The target was a VOC domain-containing protein: MIEALHHIQIAMPKGQEDIARDFYCGILGFVEVPKPDVLQGRGGVWFEAGQVRLHLGVEDPFVPAKKAHPGFQVASLDKVVRELRAHDLEVSGGDDLPDLKRVYIADPFGNRIELLELL

The starting design was a 68-residue minibinder: MSEEEKKLAEEARKEYEELKEEIKKLSPEEAYLFNIARFIYRRRRARRDYKGALKKFRRLAKEVREKR

A model of the two together, with the target as the first chain:
């Protein structure tokens, strides 16, 4: 049956790949990986960080999802929050859970992203 | 901070404010453009990359005008 998560895709607006790189690589520390040749010309961009494979796919017209979001695990939430605030990004707290602490941020397009640390 | 950098910073601030006013004239479905403009502005402040910010604002302003 299902064995693992291979990748996650979220939407992005057409023509904004440089903004995505600036945020996901320049702030969140992802590395861009090349898309297969067969997908060249469709827009969008692929990123990796640790075991995470993140695909941003163009959706036109673009509307950020209101509730759907990825949750990314981090080693130190305090360190990540300091880095985000050093870039003048807003960080929202979520309700604490017994086994983790978490925050929410938005990417430059308004996509919700959860960042969490296991306790 | 140099006088040249101060001039570029003020230029970027003015272009950001003008861009926000232009985005207000678009339909509500284009509201994500506020998020992009805000991200460009805040990142320029954090990184002191005012020339890069101005280039990005001009590209975004062209897109906004094409949507009108």

The target site combined a hydrophobic patch (Ile19, Phe23, Ile27, Leu89, Pro108, Phe109) with the acidic residues Asp18, Asp22, Asp88 and Glu90. The binder's second helix lay across it, setting Ile36 and Phe39 against the patch and pairing arginines with the acids, while its third helix reached target Gln16. All structures and effects here came from a predictive model and may not reflect real binding. Each mutant was compared with the parent, the best design up to that point.

## S27P/K56Y

Binder Ser27, in a loop, had no lasting target contact, and Lys56, in the third helix, grazed target Asp22. The mutant ranked better and became the parent. Tyr56 rested against target Ile19, and binder Arg59 gained a salt bridge to target Asp18. These contacts may have helped, as may a loop stiffened by proline.

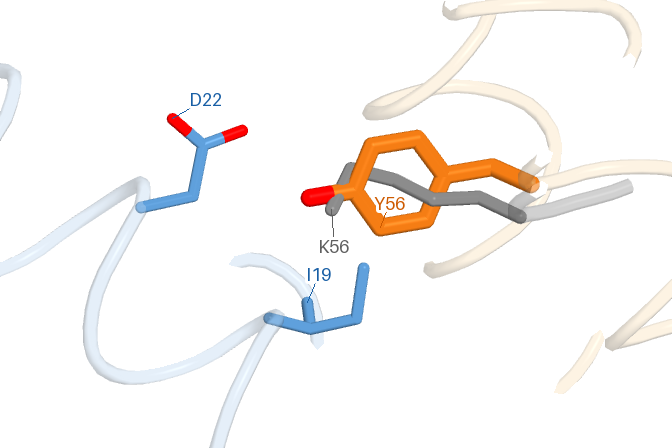
K56Y near target Ile19 and Asp22, with the old side chain gray, the new one orange and target residues blue. Dashes in these pictures mark polar contacts in a single prediction; the text follows the consensus of the predictions, so the two can differ.

## Y32M/R45N/R59H

Binder Tyr32 lay against target Pro13 and Phe62, while Arg45 and Arg59 paired with target Asp88 and Asp18. Computed binding fell sharply. No reliable pose emerged, perhaps because an aromatic contact and the charge pairs were removed together.

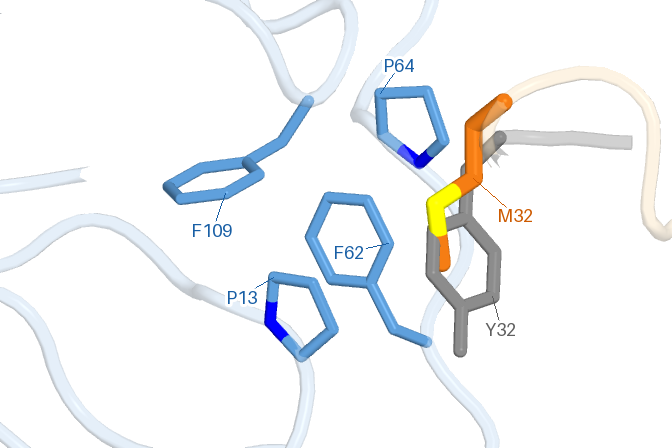
Y32M with target Pro13, Phe62, Pro64 and Phe109.

## Y32F/I36H/E63N

Tyr32 changed again, along with binder Ile36, which touched target Gln16 and Phe109, and Glu63, which hydrogen-bonded to that glutamine. The calculation strongly disfavored this mutant. The binder shifted, putting Phe32 near target Glu90 and His36 near target Phe23. A polar ring may have fitted poorly in the isoleucine's place.

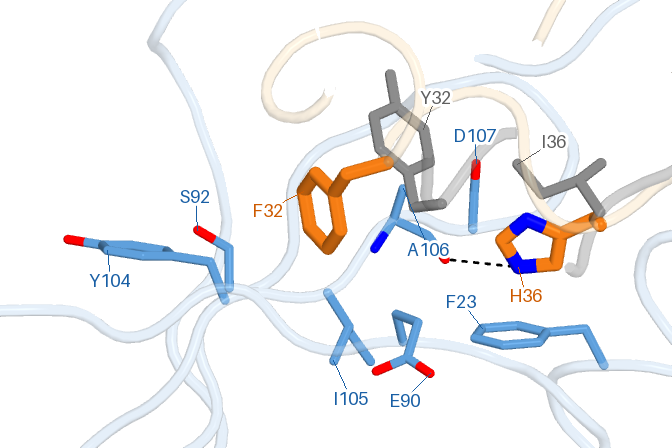
I36H and Y32F near target Phe23, Glu90 and Ala106, with the old binder overlaid on the new pose.

## Y16F/E63Q

Binder Tyr16, in the first helix, made no persistent target contact; Glu63 hydrogen-bonded to target Gln16. The predicted effect was negative. Phe16 stayed out of contact and Gln63 only brushed Gln16, suggesting that the carboxylate was the better hydrogen-bond acceptor.

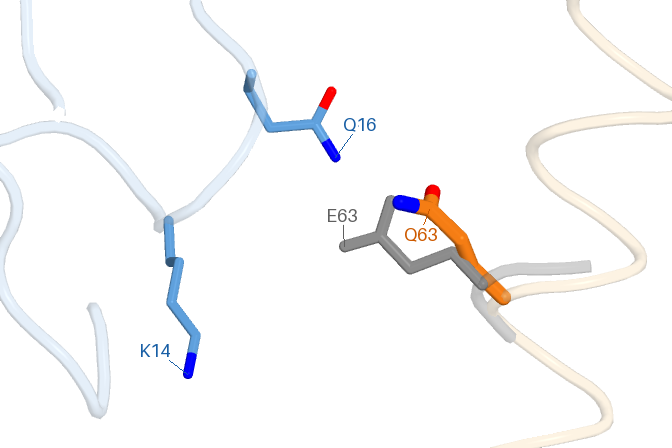
E63Q with target Lys14 and Gln16.

## R42Y/R44N/A46Y

Binder Arg42 and Arg44 formed salt bridges with target Glu90 and Asp22, and Ala46 touched target His87. The mutant ranked far worse. Both tyrosines found contacts, but the bridges vanished and binder Phe39 lost target Leu89. Added bulk may have unseated the helix as charge attraction weakened.

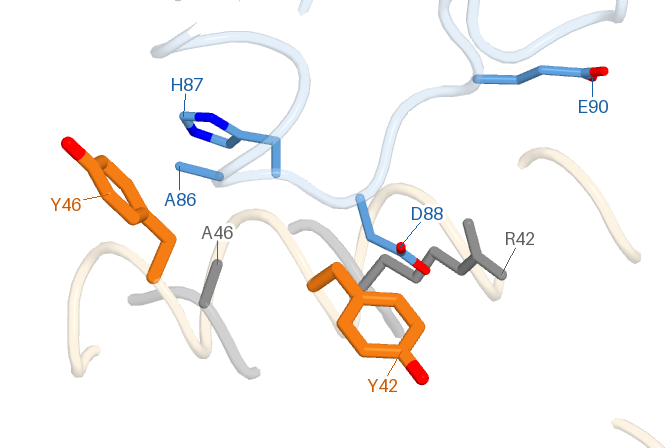
R42Y and A46Y with target Ala86, His87, Asp88 and Glu90.

## E29M/Y32V/Y56I

Binder Glu29 skimmed target Phe62, Tyr32 covered target Pro13 and Phe62, and Tyr56 met target Ile19. This was a much poorer predicted binder. Met29 reached target Pro61, but Val32 traded Pro13 for target Phe109 and Ile56 lost contact. The shorter, branched side chains probably lacked the tyrosines' reach.

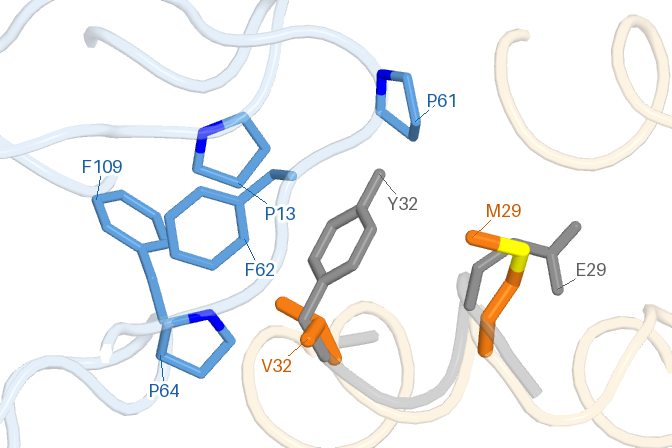
Y32V and E29M with target Pro13, Pro61, Phe62 and Phe109.

## Y32I/R43E/Y56H

The same tyrosines changed alongside binder Arg43, which contacted target Asp22, Ile27 and His87. Computed binding dropped steeply. Glu43 kept Ile27 and His87, and His56 hydrogen-bonded to Asp22, but Ile32 lost target Pro13, and binder Asn35 and Ile36 lost their hydrogen bonds to the target backbone. Repulsion between Glu43 and Asp22 may have contributed.

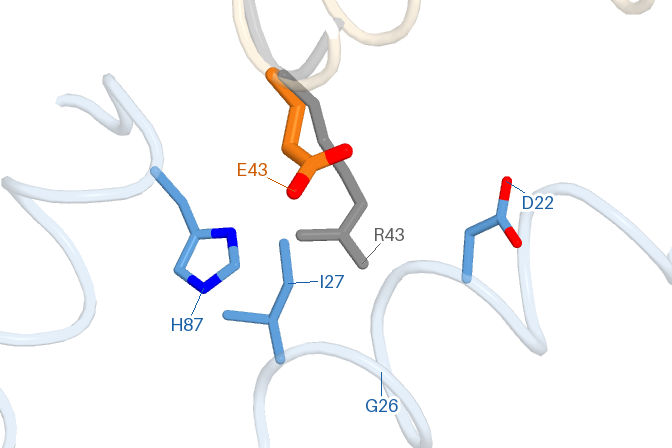
R43E with target Asp22, Gly26, Ile27 and His87.

## N35Y/R47S

Binder Asn35 hydrogen-bonded to the backbone of target Phe109, and Arg47 lightly touched target His87. The mutant was disfavored. Tyr35 leaned on target Phe109 and Gly110 without that bond, and Ser47 made no lasting contact. Extra packing apparently did not compensate.

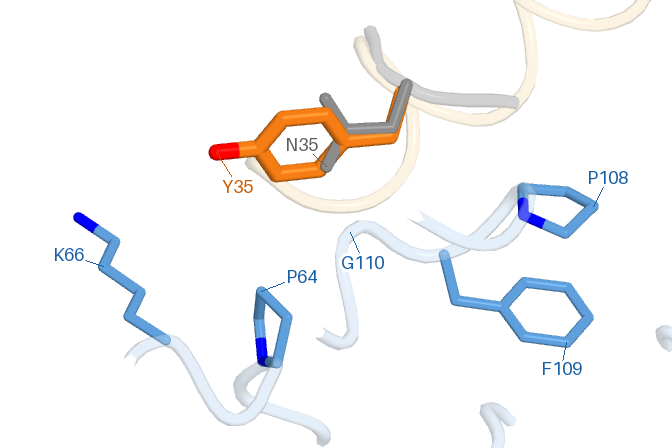
N35Y with target Pro108, Phe109 and Gly110.

## I36T/R43K/A46G

Binder Ile36 touched target Gln16 and Phe109, Arg43 spanned target Asp22, Ile27 and His87, and Ala46 also met His87. The predicted effect was strongly negative. Thr36 hydrogen-bonded to target Pro108 but lost its packing, Lys43 retained only Asp22, and Gly46 lost contact. Reduced nonpolar contact and a more flexible helix were plausible causes.

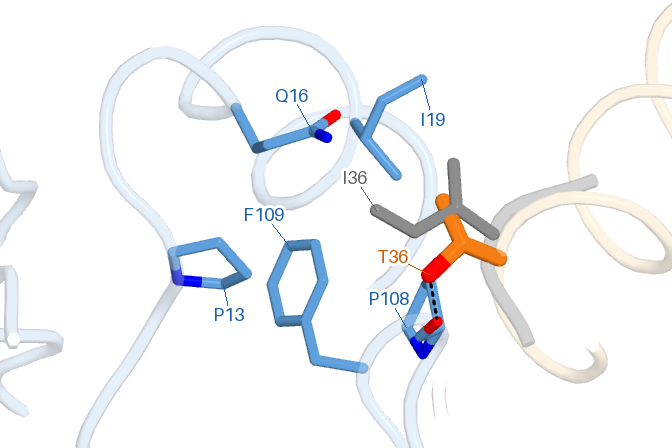
I36T with target Gln16, Pro108 and Phe109.

## I36T/F39L

Here Ile36 changed with binder Phe39, whose ring sat among target Ile19, Asp22, Phe23, Ile27, Leu89 and Pro108. The pair ranked worse. In an altered pose, Thr36 moved toward Phe23, and Leu39 touched target Ile27, His87 and Leu89. The smaller residues seemed unable to hold the original arrangement.

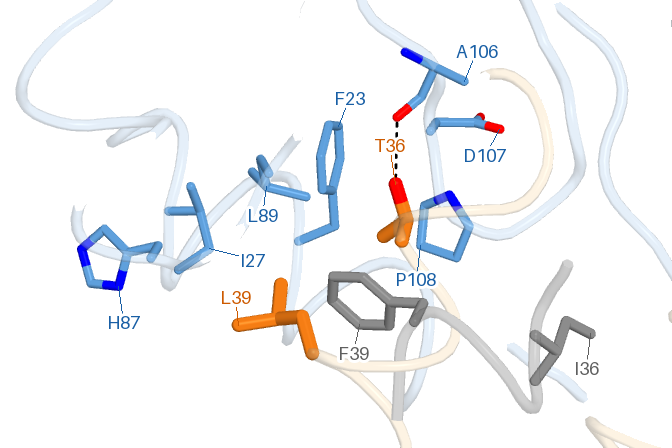
F39L and I36T with target Phe23, Ile27, Leu89 and Pro108.

## N35W/F39N

Binder Asn35 contacted target Phe109, while Phe39 occupied the hydrophobic patch. Computed binding went far down, and the binder could not be placed with confidence. A small polar amide probably suited the patch poorly, though the bulky tryptophan could also have interfered.

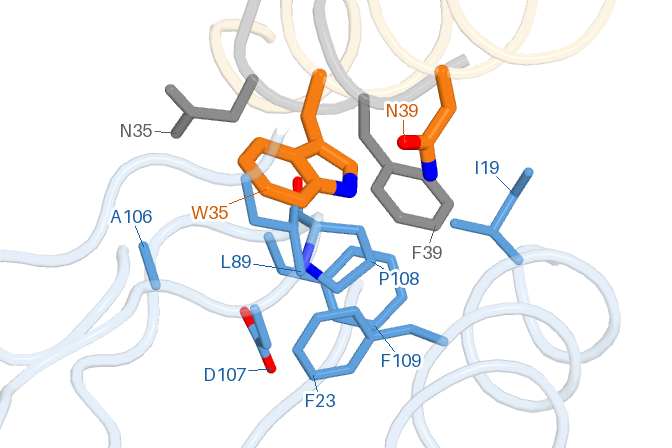
N35W and F39N with target Ile19, Phe23, Pro108 and Phe109.

## I36Q/I40M

Binder Ile36 rested on target Gln16 and Phe109, and Ile40, a turn along the helix, on target Ile19. Replacing them was heavily disfavored. There was no dependable pose to inspect, but longer, flexible side chains, one of them polar, may have disrupted a close fit.

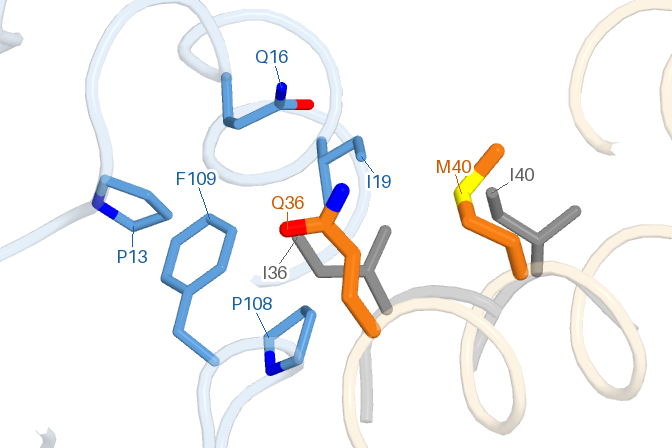
I36Q and I40M with target Gln16, Ile19 and Phe109.

## R44K/R45S

Binder Arg44 and Arg45 paired with target Asp22 and Asp88. The result was a poorer predicted binder. Neither replacement held a target contact, although binder Tyr56 picked up target Asp18. Lysine kept the charge without the bridge, suggesting that arginine's reach and shape mattered.

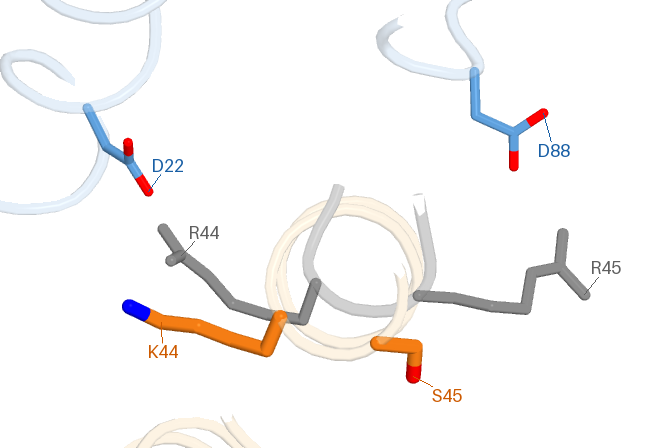
R44K and R45S with target Asp22 and Asp88.

## R43K/R47P/L60Y

Binder Arg43 engaged target Asp22, Ile27 and His87, whereas Arg47 and Leu60 only grazed target His87 and Gln16. The mutant ranked much worse, and its pose was uncertain. Proline, which lacks a backbone amide hydrogen, may have distorted the second helix, although its effect was not isolated.

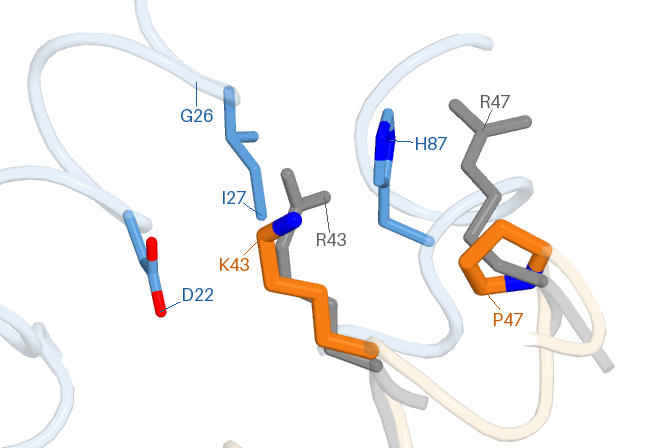
R43K and R47P with target Asp22, Ile27 and His87.

## R42L/E63K

Binder Arg42 touched target Asp88 and bridged to Glu90, while binder Glu63 hydrogen-bonded to target Gln16. Computed binding went down. Leu42 retained only the Asp88 contact, and Lys63 scarcely reached Gln16. Either lost polar interaction could have accounted for the decline.

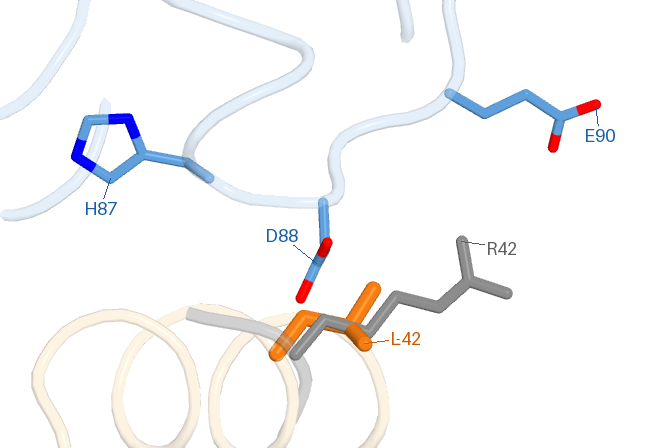
R42L with target His87, Asp88 and Glu90.

## F39Y/A46E/L60K

Binder Phe39 filled the patch, Ala46 met target His87, and Leu60 brushed target Gln16. The calculation disfavored the combination. Tyr39 kept the ring's contacts and added hydrogen bonds to target Asp22 and Phe23, while Glu46 bonded to His87. However, binder Arg44 and Arg59 lost their salt bridges as Arg47 gained one. This rearrangement, or the cost of burying a hydroxyl, may have outweighed the gains.

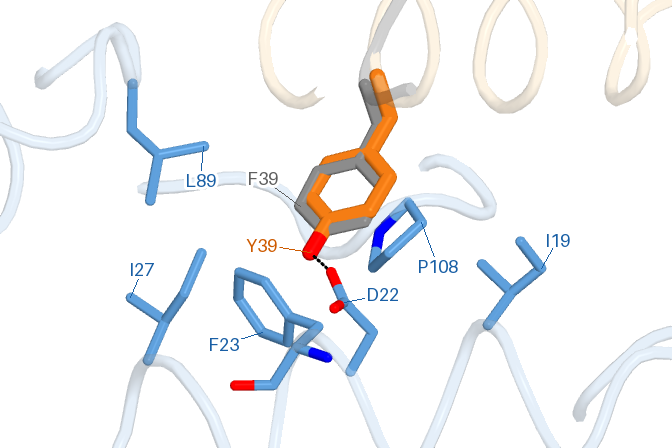
F39Y with target Ile19, Asp22, Phe23 and Leu89.

## F39H/R42Q/R47Q

Phe39 in the patch changed together with binder Arg42, paired with target Glu90, and Arg47, near target His87. The predicted effect was large and negative. His39 retained only target Phe23 and Pro108, and neither glutamine replaced the salt bridge. The smaller, more polar ring probably covered the patch inadequately.

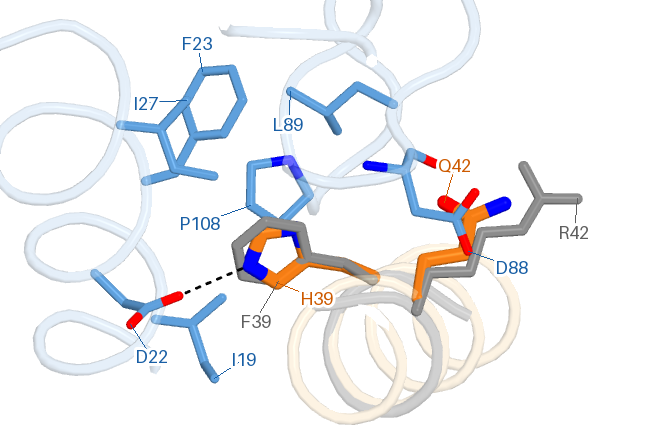
F39H and R42Q with target Phe23, Asp88 and Pro108.

## R13E/R43F/K51R

Binder Arg13 and Lys51 had no stable target contacts. Arg43 bridged to target Asp22, lay against Ile27 and hydrogen-bonded to His87. This mutant ranked far better and became the parent. Phe43 packed against the same target residues, binder Arg47 hydrogen-bonded to the backbone of target Gly26, and binder Tyr32 gained target Pro64. Because Glu13 and Arg51 remained out of contact, extended aromatic packing was a plausible explanation, but no mutant tested R43F alone.

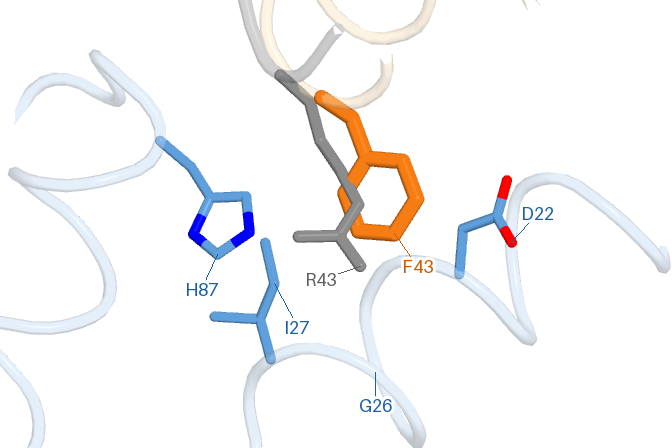
R43F with target Asp22, Gly26, Ile27 and His87.

## The design and its interface

The best design carried R13E/S27P/R43F/K51R/K56Y and was a far better predicted binder than the start: MSEEEKKLAEEAEKEYEELKEEIKKLPPEEAYLFNIARFIYRFRRARRDYRGALKYFRRLAKEVREKR

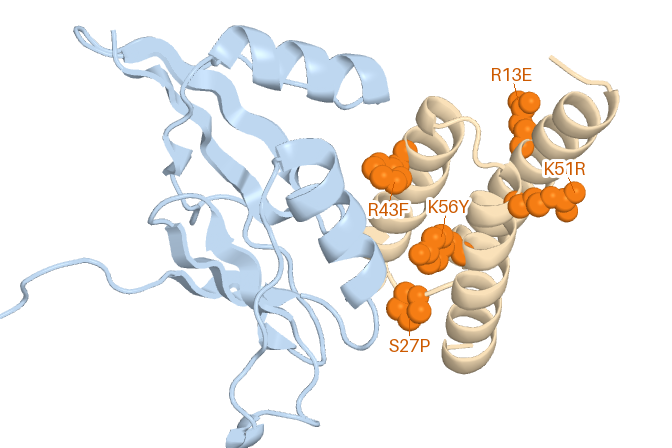
The final complex, with the target pale blue, the binder pale orange and side chains changed from the start as orange spheres.

The predictions favored a nonpolar face on the binder's second helix: tyrosine at 32 against target Pro13 and Phe62, isoleucines at 36 and 40, and phenylalanines at 39 and 43 over the hydrophobic patch, with a small alanine at 46 beside target His87. Around that face, they favored binder arginines at 42, 44, 45 and 59 facing the target's acids, Arg47 reaching the target backbone, Tyr56 beside target Asp18, and Glu63 hydrogen-bonding to target Gln16.

Since mutations always came in groups, preferences at single positions remained inferences. On that basis, the predictions argued against smaller or more polar residues at binder positions 36 and 39, replacing Tyr32, bulky rings at 35, lysine or glutamate at 43, glycine or proline in the contact helix, and removing the surrounding arginines.